Engineer: The target is the head decoration protein from Sphingomonas, possibly one domain of it: MMSTNTVTDLSAEEWAGLKAISKTQHNTVYDGENSGTATTDTPGLGKTVVGYSYDPGKKTAEFTIKEKPESVPAEVIWFALGATVAHVSGAAARTY

The starting binder is a nanobody: QVQLVESGGGLVQAGGSLRLSCAASGRTFSDYAMGWFRQAPGKERDIVAAISSSGGSTYYADSVKGRFTISRDNAKNTVYLQMNSLKPEDTAVYYCNAQRWGGKTGVLEQSWGQGTQVTVSS

This is the structural model for those sequences.
Amino acid sequence: MMSTNTVTDLSAEEWAGLKAISKTQHNTVYDGENSGTATTDTPGLGKTVVGYSYDPGKKTAEFTIKEKPESVPAEVIWFALGATVAHVSGAAARTY
Amino acid sequence: QVQLVESGGGLVQAGGSLRLSCAASGRTFSDYAMGWFRQAPGKERDIVAAISSSGGSTYYADSVKGRFTISRDNAKNTVYLQMNSLKPEDTAVYYCNAQRWGGKTGVLEQSWGQGTQVTVSS
């Protein structure tokens, strides 16, 4: 089952931070700025591909799990995303 | 809609221990994933630990692995952070965070506590 989830009230700075943290912590590779696919290949577990679309005017990002290892439940992927969003929310509130 | 109150912070000697608590009210606690974040003076807020709504998945920042433990008690609507072997670099305001993805909307809902100060002296 394909799952789609949405993050609202996400500034462009928070969006950039979200991508930066996922690259650093999970070795995620993004294939575009505001839309595309984000690929994370975890040794021993396999590949996760998440489609994304960020609208800076609406400050809204939509995420869709495109591919995941069978051994990884979708809720684990969503948990990781939620934690990353929480991380950048505080950072953006402070930085400028 | 969920309201979060942290407690258990204070002044402690390096090598000591503290247990932080975060009590939730207003909505069913078991629907939420919970996290602890911290912010030191002049630094950005960083994740410390997180626990899934079921308690089946946990995450720890590398700087606290082996020393800190996150846990939850759904009967008491409370998440805990057990902090052992504290270091001066653990000094920060610690914040509790609650998250869930809306069942019909798919929209992330999150709430923050007001924070509790932890100071670790040498």

Where does it sit?

Analyst: On the target's helical stretch from E75 to A93 and its N5–V7 strand. The binder's CDR1 and CDR2 meet target F79, its framework meets target A86 and H87, and CDR3 reaches both helix and strand. Numbering is sequential along each chain, with no antibody scheme. All structures and outcomes here are computed, not measured.

Engineer: Do Y59→W and V107→F make this a better binder?

Analyst: No, a worse one is predicted. In CDR2, Y59 grazes target Q25, while tryptophan finds no lasting contact. In CDR3, F107 adds target T8 to valine's contact with T6, but binder L108 loses target V7. Either change could be responsible. The starting design remains the running best.

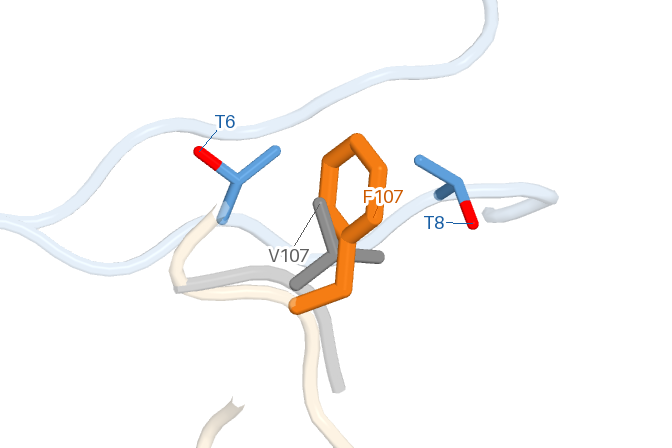
V107→F beside target T6 and T8, with the old side chain gray, the new one orange and target residues blue. The close-ups each come from a single predicted structure, whose polar contacts are dashed; the text follows the consensus of the predictions, so the two can differ.

Engineer: What happens to binding when the binder carries G106→R?

Analyst: Predicted binding improves. This CDR3 glycine holds target T6 through a backbone-to-backbone hydrogen bond. Arginine keeps that bond, lies against target N5 and hydrogen-bonds to it, so a long polar side chain seems to add a grip on the strand. This becomes the running best.

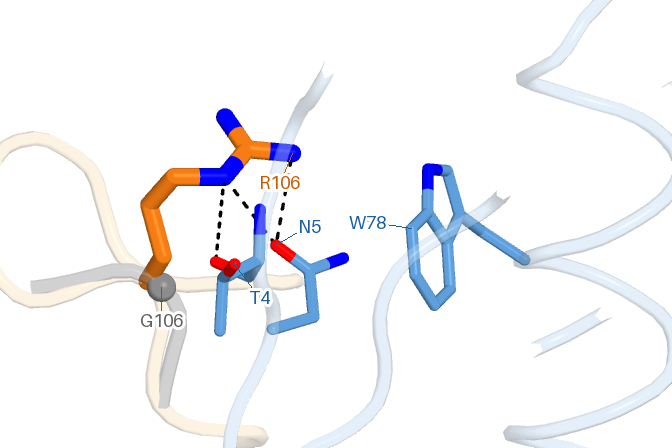
G106→R with target T4, N5 and W78.

Engineer: Characterise the outcome of S52→K with T58→F.

Analyst: Impaired binding is predicted. In CDR2, position 52 trades target F79 for E75, while F58 meets target V76 and F79, where threonine only brushed F79. The pose shifts, moving binder F37 from target A86 and H87 to F79 and A83. That rearrangement may outweigh the local gains, and both changes are dropped.

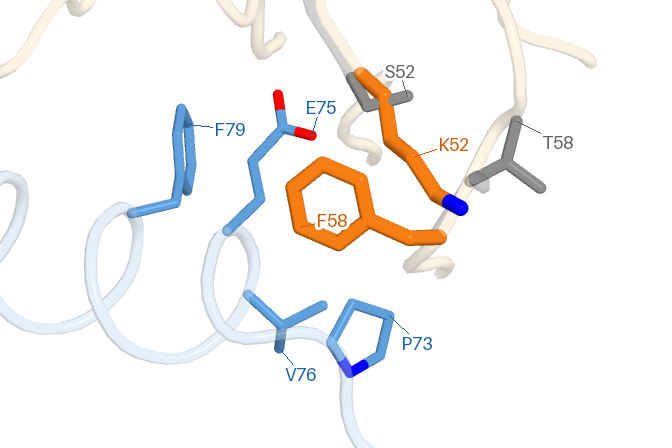
S52→K and T58→F with target P73, E75, V76 and F79, the old binder overlaid on the new pose.

Engineer: Could you help me understand how V107→N affects recognition?

Analyst: Recognition is expected to suffer. Valine rests against target T6, whereas asparagine touches T8 instead. Binder R106 also loses its hydrogen bond to target N5, and binder S52 leaves target F79. The polar amide may unsettle the loop along the strand, so valine stays.

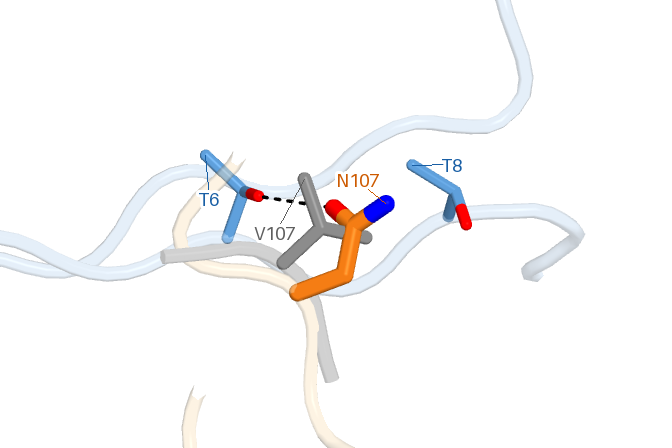
V107→N with target T6 and T8.

Engineer: Tell me what S57→T and Y59→L do to affinity.

Analyst: They raise predicted affinity. Threonine keeps serine's contact with target F79 and adds a methyl group. Leucine skims target F79 and A83, where tyrosine skimmed Q25 and F79. Compact, less polar groups may suit this hydrophobic patch, though the contacts differ little and neither change is isolated. Both join the running best.

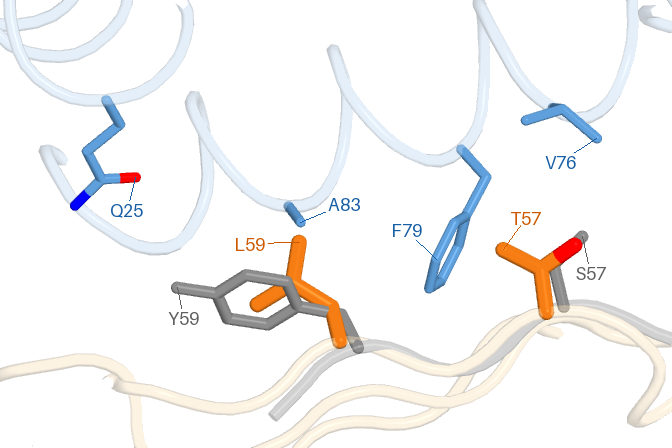
S57→T and Y59→L with target Q25, V76, F79 and A83.

Engineer: Predict the effect of N97→L on complex formation.

Analyst: It is predicted to be disfavoured. Either residue at this CDR3 base position only grazes target A86, but with leucine the pose shifts. Despite new contacts elsewhere, binder S52 and T57 lose target F79, and binder F37 loses target H87. Asparagine may help position the binder, and it stays.

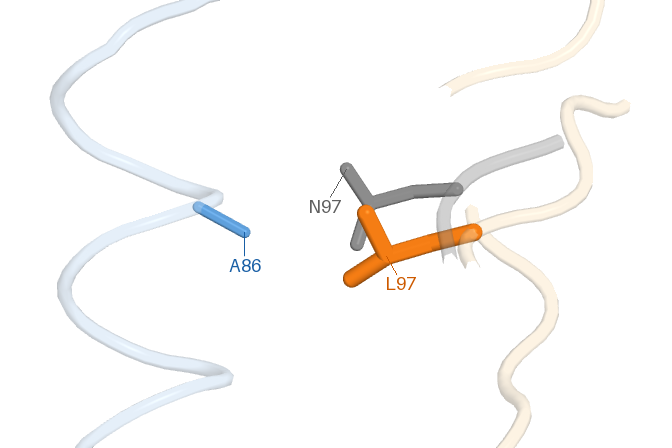
N97→L beside target A86.

Engineer: Does R106→S make a better binder?

Analyst: No, a far worse one is predicted. Serine, like arginine in this model, touches target N5 and keeps the backbone bond to target T6. Those contacts don't explain the drop, though serine covers less surface. Arginine stays.

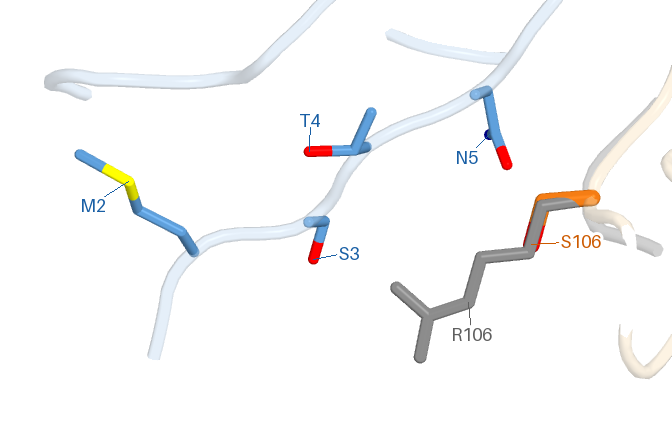
R106→S with target M2, S3, T4 and N5.

Engineer: What happens with I51→M, S52→H and L108→F together?

Analyst: Modelled binding improves. M51, like isoleucine, hardly reaches target F79, while H52 keeps F79 and adds E75. In CDR3, F108 retains the backbone bond to target T6 and contact with V7 and V85, and adds G82, where the missing side chain plausibly leaves room for a ring. Binder L59 also settles against target F79, and binder R106 reaches target S3, though binder V107 loosens from target T6. This trial cannot divide the credit, and all three changes enter the running best.

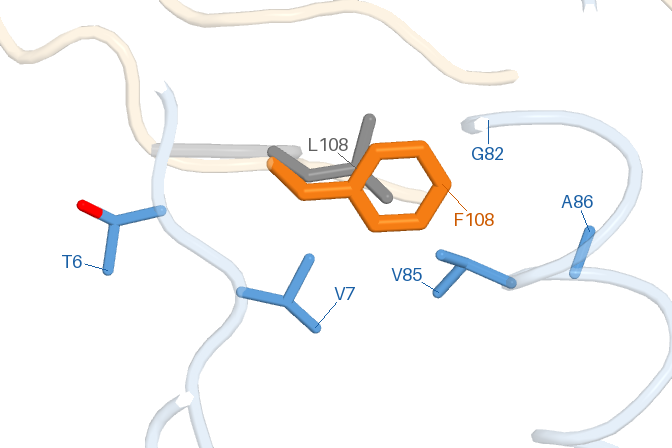
L108→F with target T6, V7, G82, V85 and A86.

Engineer: Characterise the reversal H52→S.

Analyst: Predicted binding is about unchanged. Serine keeps target F79 and gives up E75, so that extra contact seems dispensable. The previous gain therefore likely comes from binder M51, F108 or both. The running best keeps histidine.

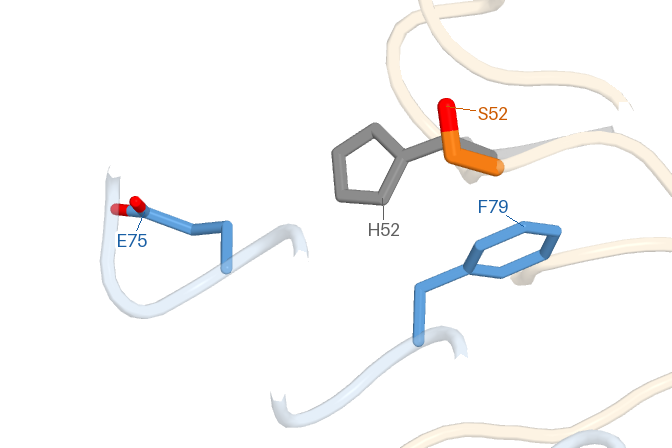
H52→S with target E75 and F79.

Engineer: How do A33→T, H52→V and W101→F affect recognition?

Analyst: Predicted recognition suffers greatly. T33 in CDR1 still meets target F79, and V52 still meets target E75 and F79. In CDR3, however, W101 touches target N5, V7, W78 and L81, and hydrogen-bonds to the W78 backbone. Phenylalanine, smaller and lacking the ring NH, loses V7, L81 and that bond. Binder F37, D46 and I47 also release target H87, although new hydrogen bonds form to H87 and E75. Losing tryptophan is a plausible cause, but it is not isolated. None is kept.

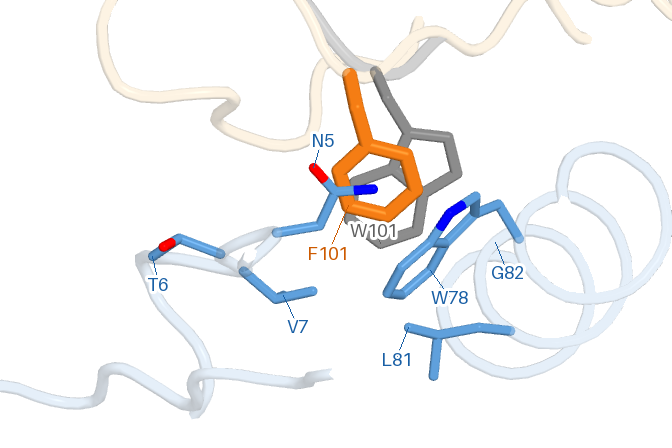
W101→F with target N5, T6, V7, W78, L81 and G82.

Engineer: Tell me what W101→R alone does to affinity.

Analyst: It sharply lowers predicted affinity. The complex cannot be modelled reliably, so arginine's contacts are unknown. A flexible, charged side chain presumably cannot replace a broad ring in the largely hydrophobic space between the target's strand and helix. Tryptophan stays.

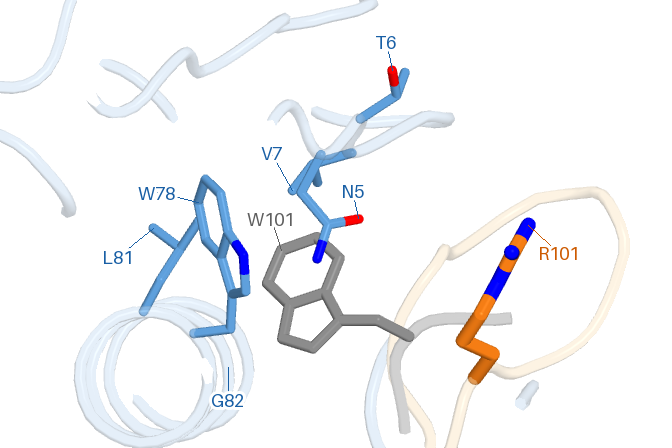
W101→R with target N5, T6, V7, W78, L81 and G82.

Engineer: Predict how R106→Q affects complex formation.

Analyst: It is predicted to be disfavoured. Glutamine keeps contact with target N5 and the T6 backbone bond, but loses S3 and the hydrogen bond to N5. Binder W101 gains target G82, apparently without compensating. Polarity alone seems insufficient, and arginine stays.

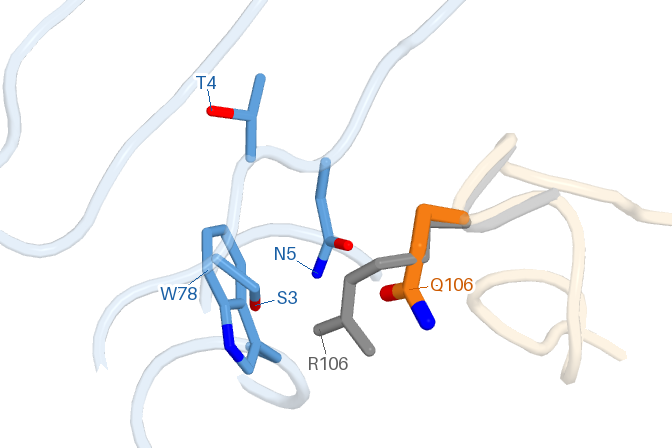
R106→Q with target S3, T4, N5 and W78.

Engineer: Do H52→R and V107→L make a better binder?

Analyst: No, predicted binding is much the same. R52 adds target V76 to histidine's E75 and F79, and L107 sits more firmly against target T6 than valine does, while binder R106 loses target S3. Both positions may be tolerant, or the effects may cancel. The running best stands.

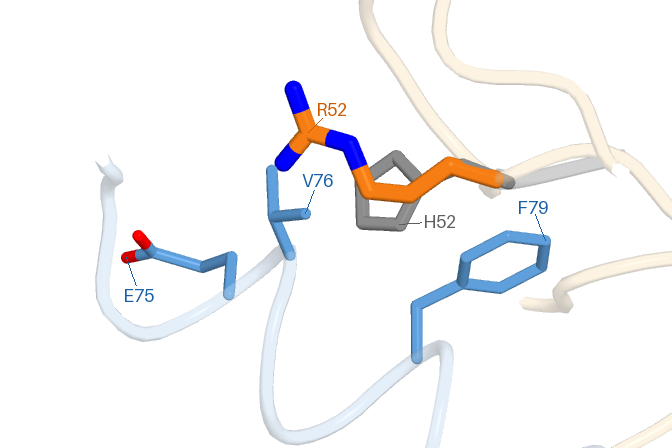
H52→R with target E75, V76 and F79.

Engineer: What happens when the current running best carries R106→S?

Analyst: Predicted binding deteriorates. The backbone bond to target T6 and contact with N5 survive, but serine misses S3 and the N5 hydrogen bond, probably because it is too short. Binder I47 also leaves target H87. The change is dropped.

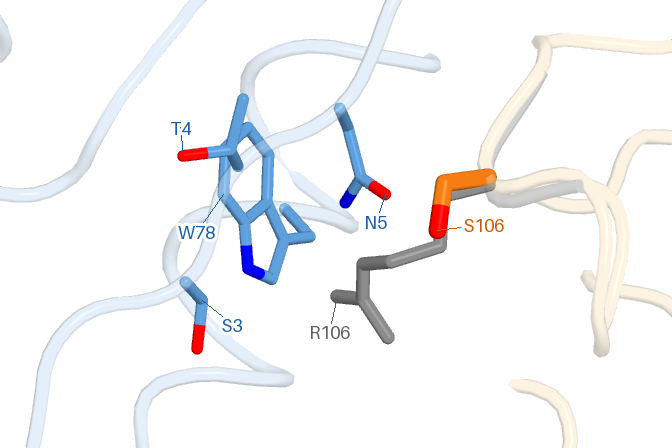
R106→S with target S3, T4, N5 and W78.

Engineer: Characterise the outcome of R106→Y.

Analyst: Greatly impaired binding is predicted. Tyrosine also keeps target N5 and the T6 backbone bond while losing S3 and the N5 hydrogen bond. Bulk seems no substitute for arginine, though the contacts don't explain why this costs more than glutamine. Arginine stays.

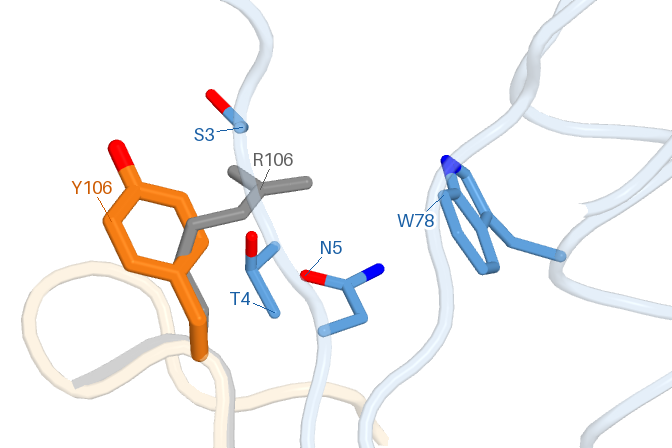
R106→Y with target S3, T4, N5 and W78.

Engineer: Help me understand how R106→N with V107→L affects recognition.

Analyst: Recognition is expected to suffer. L107 again rests against target T6, but N106 lacks arginine's reach to target S3 and its hydrogen bond to N5. The loss resembles the other replacements at 106, making that change the likelier cause. Neither is kept.

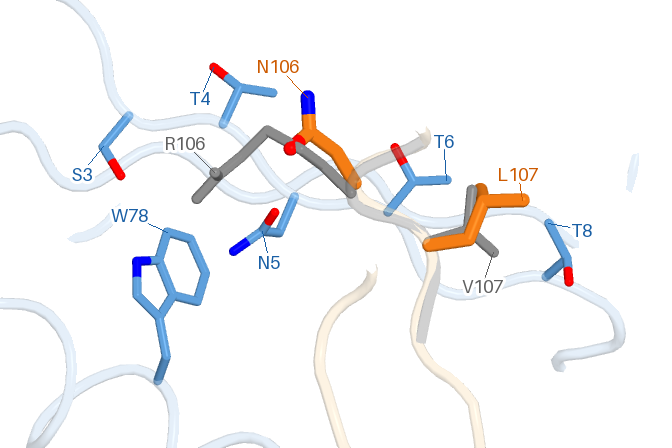
R106→N and V107→L with target S3, T4, N5, T6, T8 and W78.

Engineer: Tell me what R106→Y with V107→T does to affinity.

Analyst: It lowers predicted affinity greatly. T107, like valine, only brushes target T6 and T8. Tyrosine now touches target S3 as well as N5, but still lacks the N5 hydrogen bond, suggesting that reaching S3 is not enough. Both changes are dropped.

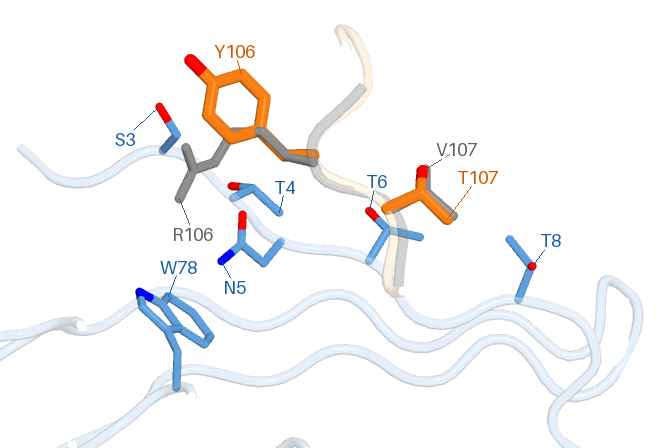
R106→Y and V107→T with target S3, T4, N5, T6, T8 and W78.

Engineer: Predict the effect of L59→T on complex formation.

Analyst: It is predicted to be strongly disfavoured. Leucine lies against target F79, whereas the shorter, more polar threonine only grazes target V76. Binder I47 loses target H87 too, although binder Q110 gains target A86. Hydrophobic cover for F79 appears important here, so leucine stays.

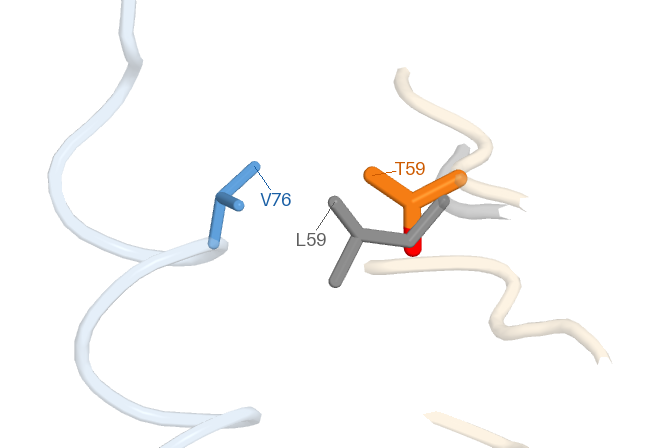
L59→T beside target V76, the old binder overlaid on the new pose.

Engineer: Which design is best overall?

Analyst: The one carrying I51→M, S52→H, S57→T, Y59→L, G106→R and L108→F. It is predicted to bind far better than the start, with a confidently modelled interface.

Its sequence is: QVQLVESGGGLVQAGGSLRLSCAASGRTFSDYAMGWFRQAPGKERDIVAAMHSSGGTTLYADSVKGRFTISRDNAKNTVYLQMNSLKPEDTAVYYCNAQRWGGKTRVFEQSWGQGTQVTVSS

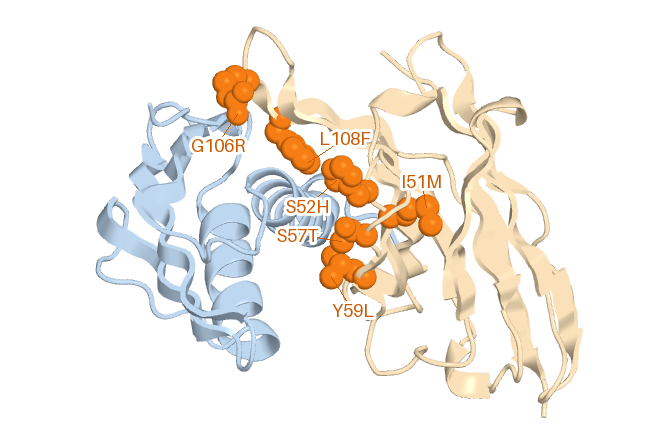
The final complex, with the target pale blue, the binder pale orange and side chains that differ from the start as orange spheres.

Engineer: What does this target want from a binder?

Analyst: The predictions favour tryptophan at binder 101, bridging the target's strand and helix, and arginine at 106, reaching target N5. Backbone bonds from binder 106 and 108 hold target T6, with a hydrophobic side chain at 108 against target V7 and V85. Phenylalanine serves there, though its own contribution is not isolated.

Target F79 appears to want close, mostly nonpolar cover, especially leucine at binder 59, alongside A33, A50 and T57. Binder 52 accepts serine or histidine. Further along the helix, the favoured design keeps binder F37, D46 and I47 at target H87, and hydrogen bonds from binder Q99 and Q110.

The predictions argue against replacing binder W101 or R106, against asparagine at 107 or threonine at 59, and against changes that shift the pose away from target H87, even when they add contacts elsewhere.